User: An exposed strand, greasy side chains and scattered charges share one site on a bacterial DUF4143 domain-containing protein. How can a nanobody cover the nonpolar parts while satisfying the polar ones?

Target: MISRYGKTNEKILSPKKVYVADLGIKNLFTGFRDKGSSFENYVYTKIKNKDPHYIYENGIEIDFITSDKTIIEVKYNSDFNAKQKALFESFSENEKIIIKNIHDIEMLNN

Starting nanobody: QVQLQESGGGLVQAGGSLRLSCAASGSSISNKSAGWYRQAPGKEREFVAAILSRGGTSYADSVKGRFTISRDNAKNTVYLQMNSLKPEDTAVYYCAVGKYLSSEFDYWGQGTQVTVSS

Structure prediction before any mutation:
């Protein structure tokens, strides 16, 4: 479960996002109808120990920001819309990673 | 607007070393992310190494401990030091630069061939 990125009130008062902590590879690629949501959860499992939060501003969401202020967006068979891209880019001092497929997971290796 | 020029590829025996360079022109890349990718014949392009705008690095598992990415901001250049080369490292190596670390970088070089003989 991750909270919204922000000051203490925003973290406490905003909805939490729920992720499965233990995800089988079968679930990731053969599971339910929503492979994009399953892939996002897989990325969460790779970064869960980096204290991730979600970004939410004016109805626009970005998937993760980690404790080192790296912003990570998961784009499985999808692209930014203009509003999301503008929000993403407004974080001009943050390192940014876009994960599009399973082969991109190694970009998260430190 | 940014143009990338790779150099340093060639033929080398297994166990040898090469240093690839990626010289950028047009604008500074010091505040951008950069990466190296490679593509062997009949294979999809794959991630090798990246250096983020603030200096964080990441590596593919297949090259970790053998390859080192670095940059020299004064020369507007990104490097890939490749040690303990193996025949499976044979590929065309591409440099890429962009605002973000992404397999869809804004700017790509033309590629340089690396061939590792056994």
């Amino acid at each position: 479960m991750i909270s919204r990125y922000g000051k203490t009130n925003e973290k406490i008062l905003s909805p939490k996002k729920v992720y499965v902590a233990d995800l089988g590879i079968k679930n990731l690629f053969t599971g339910f109808r929503d492979k994009g949501s399953s892939f996002e959860n897989y990325v969460y499992t790779k970064i869960k120990n980096k204290d991730p939060h979600y970004i939410y501003e004016n109805g626009i969401e970005i998937d993760f920001i980690t404790s080192d202020k790296t912003i990570i967006e998961v784009k499985y068979n999808s692209d930014f819309n203009a509003k999301q891209k503008a929000l993403f880019e407004s974080f001009s001092e943050n390192e940014k990673i876009i994960i599009k497929n399973i082969h991109d997971i190694e970009m998260l290796n430190n | 607007q940014v143009q990338l020029q790779e150099s340093g590829g060639g033929l080398v025996q297994a166990g040898g070393s090469l240093r690839l360079s990626c010289a950028a022109s047009g604008s500074s890349i010091s505040n951008k992310s950069a990466g190296w990718y490679r593509q062997a014949p009949g294979k999809e392009r794959e991630f090798v190494a990246a250096i983020l705008s603030r200096g964080g690095t990441s590596y593919a598992d297949s090259v970790k401990g053998r390859f080192t990415i670095s940059r020299d901001n004064a020369k507007n250049t990104v490097y890939l030091q490749m040690n303990s080369l193996k025949p499976e490292d044979t590929a065309v190596y591409y440099c890429a630069v962009g605002k973000y670390l992404s397999s869809e970088f804004d700017y790509w070089g033309q590629g340089t061939q690396v061939t590792v003989s056994s």

Model: All structures and effects here come from computation, not from experiment. Numbering runs sequentially along each chain, without an antibody scheme.

The binder's CDR3 initially pairs with the target strand K96 to I98, while CDR2 meets the target's loop residues E93 and E95. Framework residue F47 rests against the target's helical E106 and M107. Each variant is compared with the baseline, the best design so far.

User: What does R54I+L101S do? The binder's R54, in CDR2, forms a salt bridge with target E93 and contacts E95. Its L101, in CDR3, makes backbone hydrogen bonds with target K96 and I98 and packs against I97 and M107.

Model: Predicted binding is greatly reduced, and no reliable complex emerges. Losing a charge or a nonpolar side chain could each be responsible.

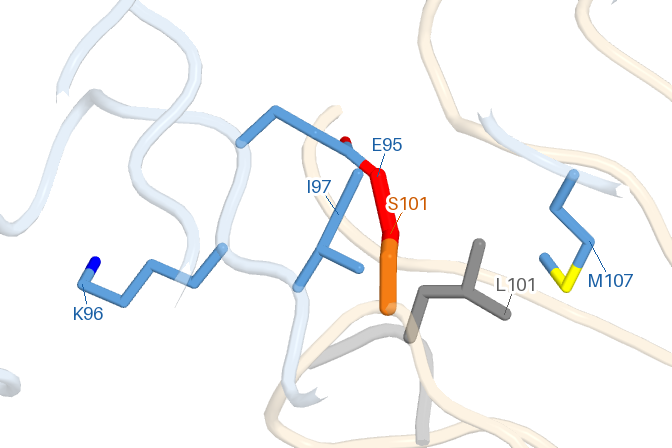
L101S near target E95, K96, I97 and M107, with the old side chain gray, the new one orange and target residues blue. Dashes in these pictures mark polar contacts in a single prediction; the description keeps to bonds found in a majority of the models.

User: How about G55Y? This CDR2 glycine only grazes target E95.

Model: It gives a large predicted loss, with no dependable placement. The loop may need glycine's flexibility or lack room for a ring.

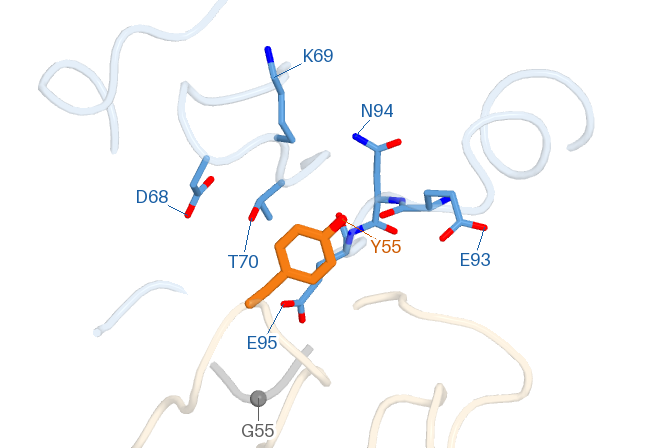
G55Y laid onto the earlier design's pose, near target E93, N94 and E95.

User: S33V changes a CDR1 serine with no consistent target contact. What happens?

Model: Predicted binding is improved, and S33V enters the baseline. Valine just brushes target E95, too little to explain the gain. It may help support the neighboring loops.

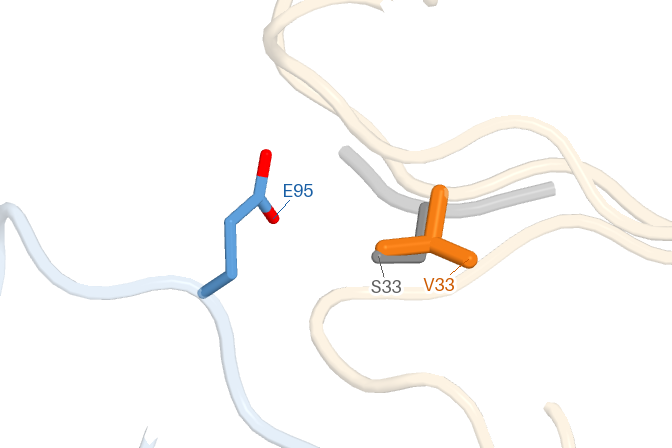
S33V beside target E95.

User: And R54M? In this baseline, the binder's arginine hydrogen-bonds to the backbone of target E93, and lies against E95 with a hydrogen bond from its own backbone.

Model: The mutation is computed to be unfavorable. Methionine packs against both glutamates and keeps the backbone bond, and binder L52, G55 and S58 gain contacts. The bond to E93 disappears, however, suggesting that this acidic loop prefers a positive hydrogen-bond donor.

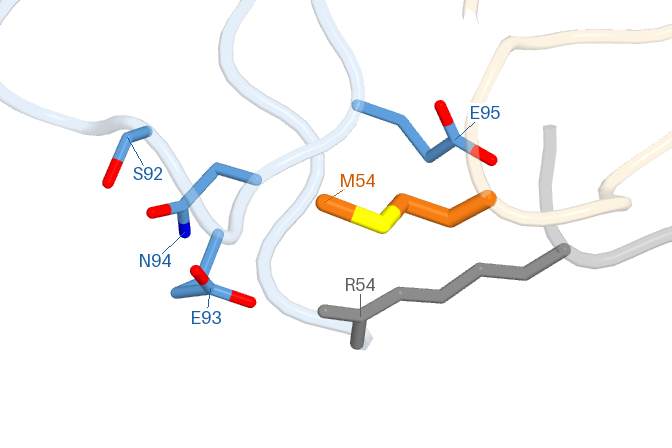
R54M beside target S92, E93, N94 and E95.

User: What about Y100N in CDR3? The tyrosine lies against target F88, E89, K96 and I98 and hydrogen-bonds to E89.

Model: On this baseline, predicted binding falls sharply, and the binder's position becomes uncertain. Asparagine would cover less of the patch, which may matter in this background.

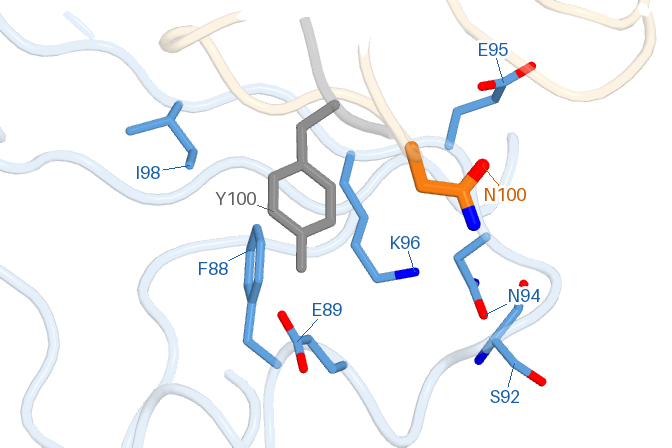
Y100N laid onto the earlier design's pose, near target F88, E89, K96 and I98.

User: S102G removes a CDR3 side chain that sits against target I98. How does it fare?

Model: The predicted loss is large, with no trustworthy arrangement of the complex. Glycine gives up that packing and may loosen the backbone beside the strand pairing.

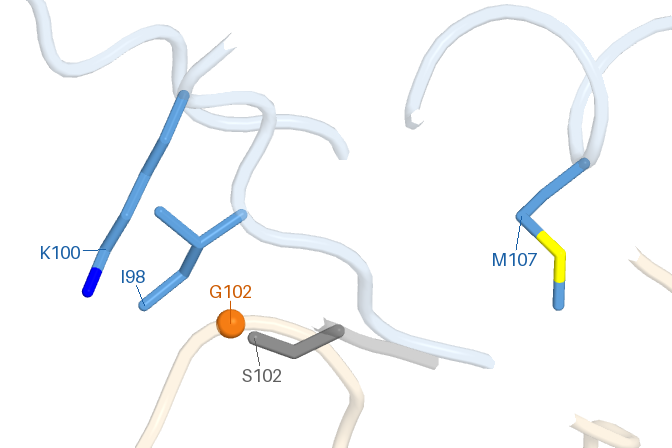
S102G near target I98, K100 and M107.

User: E104D shortens a CDR3 glutamate that packs against target K100 and forms a salt bridge with it. What follows?

Model: A predicted gain, so E104D joins S33V in the baseline. Aspartate keeps the salt bridge with less packing. With one fewer rotatable bond, it may cost less to hold in place.

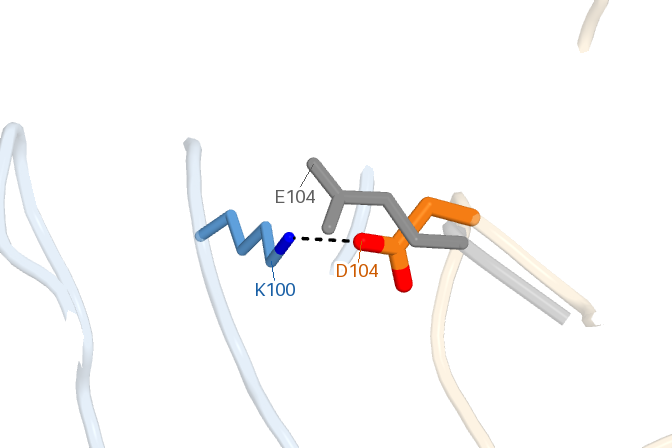
E104D beside target K100.

User: What about Y100W+S103Y? The binder's Y100 covers target F88, E89, K96 and I98, and its S103 hydrogen-bonds to the target's D104.

Model: The pair is computed to be strongly unfavorable, yielding no credible complex. Two larger side chains could crowd CDR3, but their effects cannot be separated.

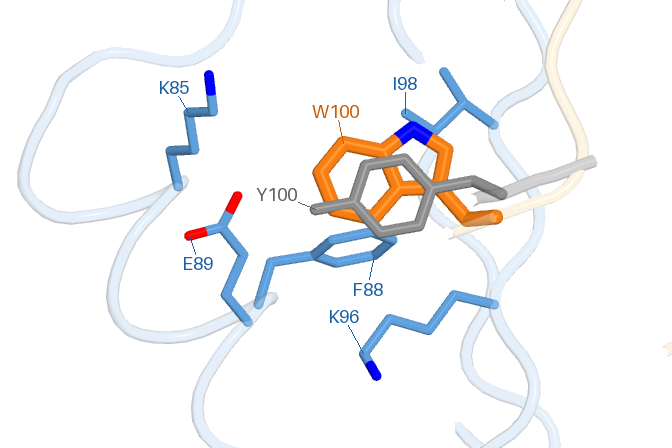
Y100W near target K85, F88, E89, K96 and I98.

User: How does Y100N behave with E104D present? The tyrosine still has those four target neighbors and its bond to E89.

Model: Predicted binding is greatly reduced. Asparagine packs only against target I98, while binder E44 gains a hydrogen bond to target H103. The thinner coverage of the patch plausibly explains the loss here.

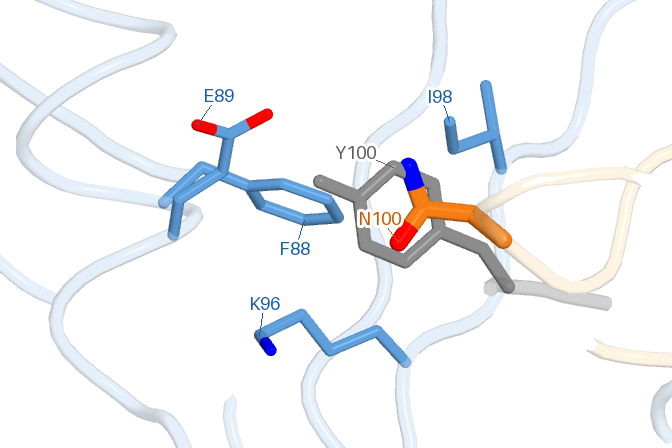
Y100N beside target F88, E89, K96 and I98.

User: And L101V+S102A? The binder's leucine pairs with the target strand and contacts I97 and M107, while its serine meets I98.

Model: Together they bring a large predicted loss. Valine retains leucine's partners, but alanine only skims target I98 and M107, and binder Y100 stops packing against target E89. CDR3 may sit less snugly, through either mutation or both.

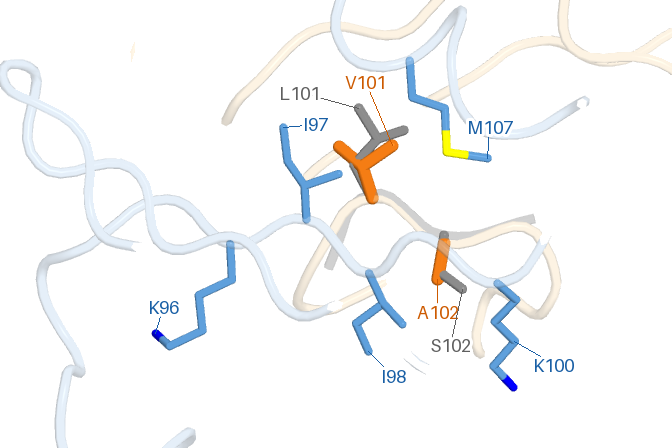
L101V+S102A near target K96, I97, I98, K100 and M107.

User: What does Y59I+L101I do? The backbone of CDR2's Y59 hydrogen-bonds to target N109, and binder L101 sits on the strand against I97 and M107.

Model: Predicted binding drops steeply, leaving the placement unresolved. Isoleucine branches closer to the backbone than leucine and might fit poorly at 101, though Y59I could also contribute.

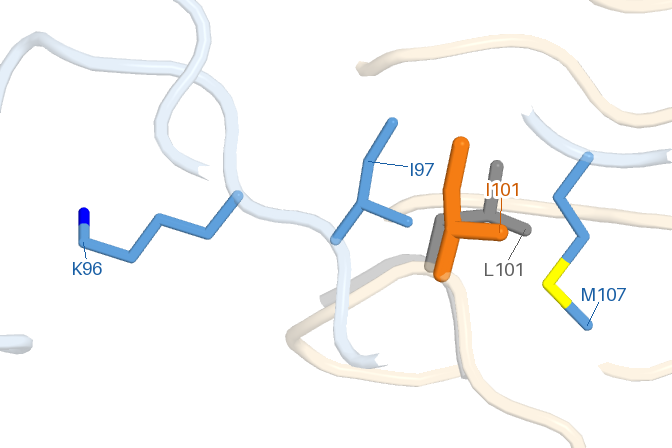
L101I near target K96, I97 and M107.

User: Suppose L101F alone replaces the binder's leucine against target I97 and M107?

Model: That is computed to be strongly unfavorable. Phenylalanine keeps the strand bonds and both packing partners, but binder S58 loses its packing on target M107 and gains a bond to the backbone of N109. The ring may disturb the fit around M107.

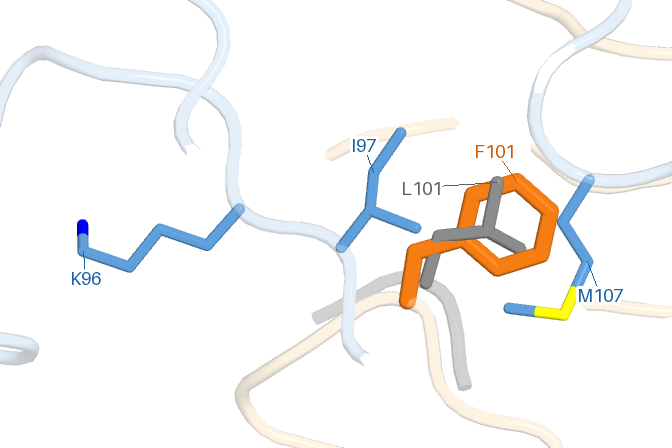
L101F beside target K96, I97 and M107.

User: F105M changes a CDR3 residue that makes no lasting target contact. What is the effect?

Model: Predicted binding is improved, and F105M is carried forward. Methionine makes no lasting contact either, so the contacts do not explain it. An effect on loop shape is possible.

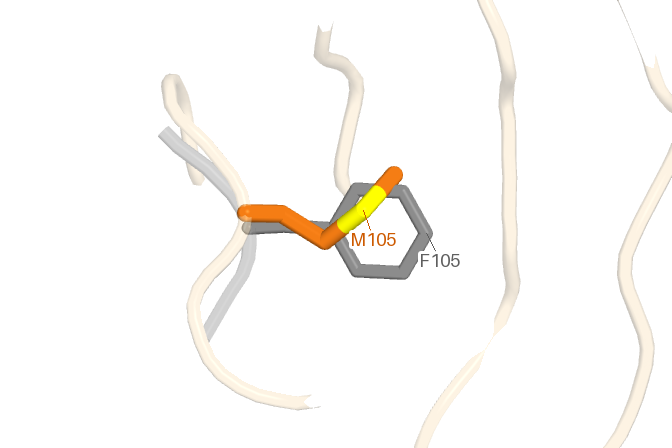
F105M, with no target residue close enough to be drawn.

User: How about T57D+L101F? CDR2's T57 lightly touches target N109 and N110, and binder L101 still meets the strand and M107.

Model: The result is a large predicted loss. Aspartate remains peripheral and phenylalanine keeps leucine's partners. Binder S103 gains a bond to target D104, but S58 again trades packing on M107 for a bond to N109. The resemblance to L101F alone points toward the ring.

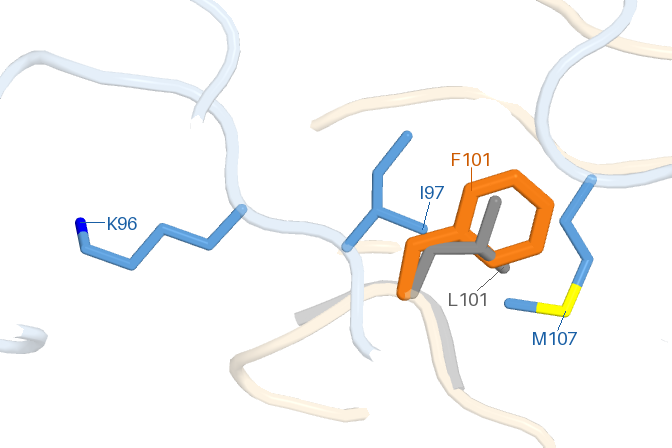
L101F, from the T57D+L101F variant, beside target K96, I97 and M107.

User: What does Y100N do with F105M in place? The binder's tyrosine still contacts target F88, E89, K96 and I98.

Model: Predicted binding is essentially unchanged, and the baseline stays. Asparagine now packs against F88, K96 and I98, although the E89 contacts disappear, as does binder R54's salt bridge with target E93. F105M may let the loop seat a smaller residue, so the earlier losses appear to depend on background.

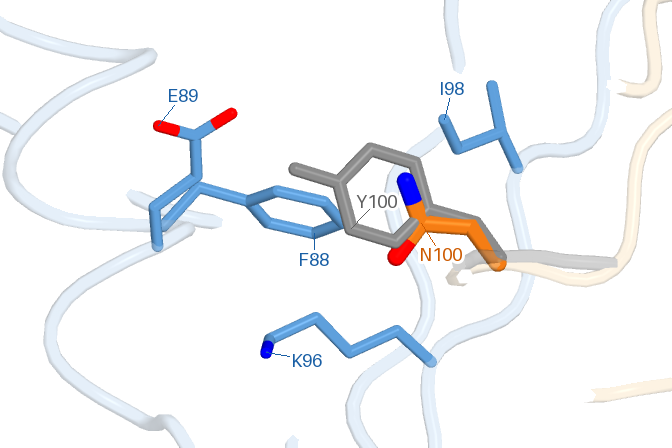
Y100N near target F88, E89, K96 and I98.

User: And S58I+Y100N? CDR2's S58 packs against target M107 and hydrogen-bonds to its backbone, while binder Y100 covers the same patch as before.

Model: The combination is computed to be favorable, and both mutations enter the baseline. Isoleucine gives up the hydrogen bond and packs against target M107 and N109, while asparagine contacts F88, K96 and I98. Since Y100N alone is neutral here, the added nonpolar packing from S58I is the likely source of the gain.

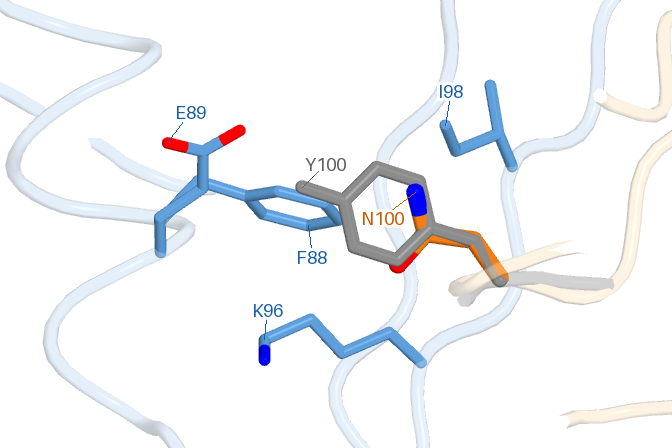
Y100N, from the S58I+Y100N variant, near target F88, E89, K96 and I98.

User: The binder's S102 now only brushes target I98 and M107. What does S102L do?

Model: Predicted binding is greatly reduced. Leucine does pack against I98, so the contacts alone do not account for this. Given the loss with glycine too, serine's small polar side chain may best suit the loop's shape.

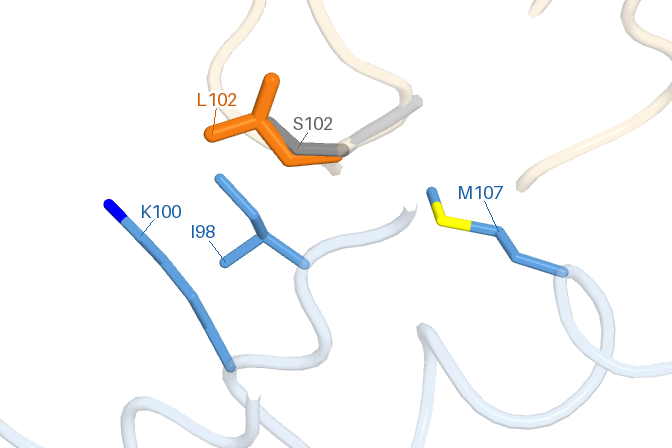
S102L near target I98, K100 and M107.

User: What about Y59G, where the binder's backbone hydrogen-bonds to target N109?

Model: Predicted binding stays about level, and the baseline keeps tyrosine. Glycine makes the same bond, suggesting that the ring adds little to this interface.

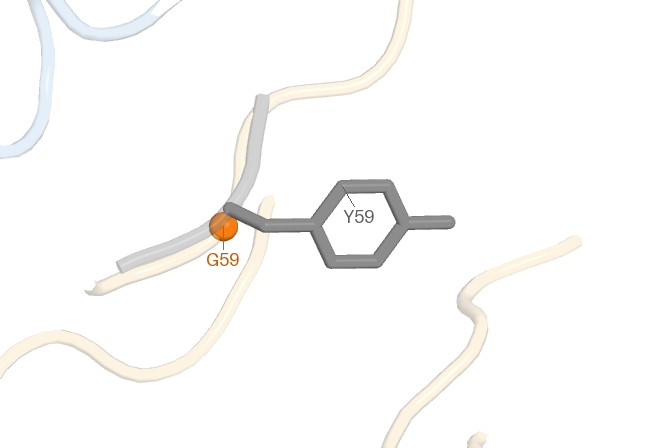
Y59G, with no target residue close enough to be drawn.

User: And L101Y? The binder's leucine still bonds to the backbone of target K96 and I98 and nestles against I97 and M107.

Model: It causes a large predicted loss, and no convincing complex forms. Tyrosine probably shares phenylalanine's shape problem while bringing a hydroxyl to a nonpolar spot.

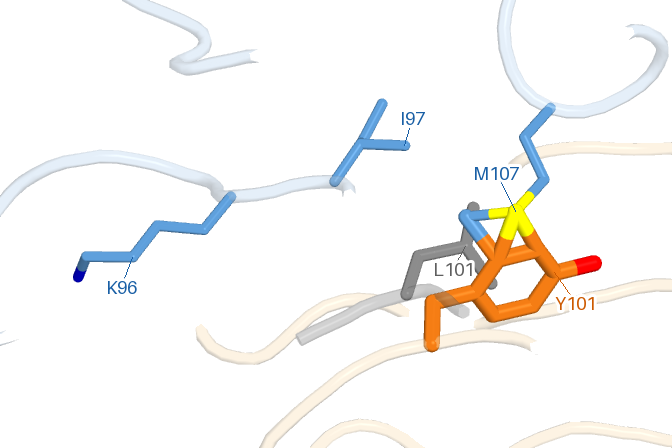
L101Y near target K96, I97 and M107.

User: Which design comes out best, and what does this target want?

Model: The best carries S33V+S58I+Y100N+E104D+F105M. Its predicted binding is greatly improved over the start, and its interface is modelled with confidence.

Final nanobody: QVQLQESGGGLVQAGGSLRLSCAASGSSISNKVAGWYRQAPGKEREFVAAILSRGGTIYADSVKGRFTISRDNAKNTVYLQMNSLKPEDTAVYYCAVGKNLSSDMDYWGQGTQVTVSS

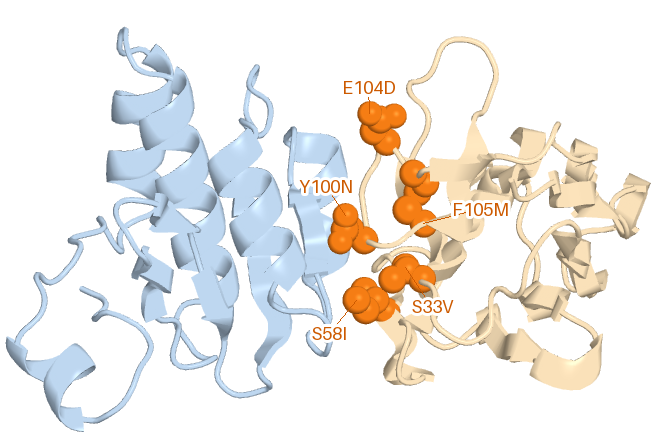
The whole final complex, with the target pale blue, the binder pale orange and the side chains that differ from the start as orange spheres.

The predictions favor a CDR3 that pairs with the target backbone at K96 and I98, with leucine at binder position 101 against target I97 and M107 and serine at 102. They also favor nonpolar cover for target M107, supplied by binder Y37, F47 and I58.

Around this center, the preferred charges are complementary: binder R54 faces target E93, binder K99 meets target E89, and a short aspartate at binder 104 pairs with target K100. Binder V33 and M105 appear to help indirectly. Position 100 accepts tyrosine or, in the backgrounds containing M105, asparagine, while position 59 seems to contribute mainly its backbone.

The predictions argue against aromatic rings at binder 101, tyrosine in place of G55, glycine or leucine at 102, and a nonpolar replacement for R54.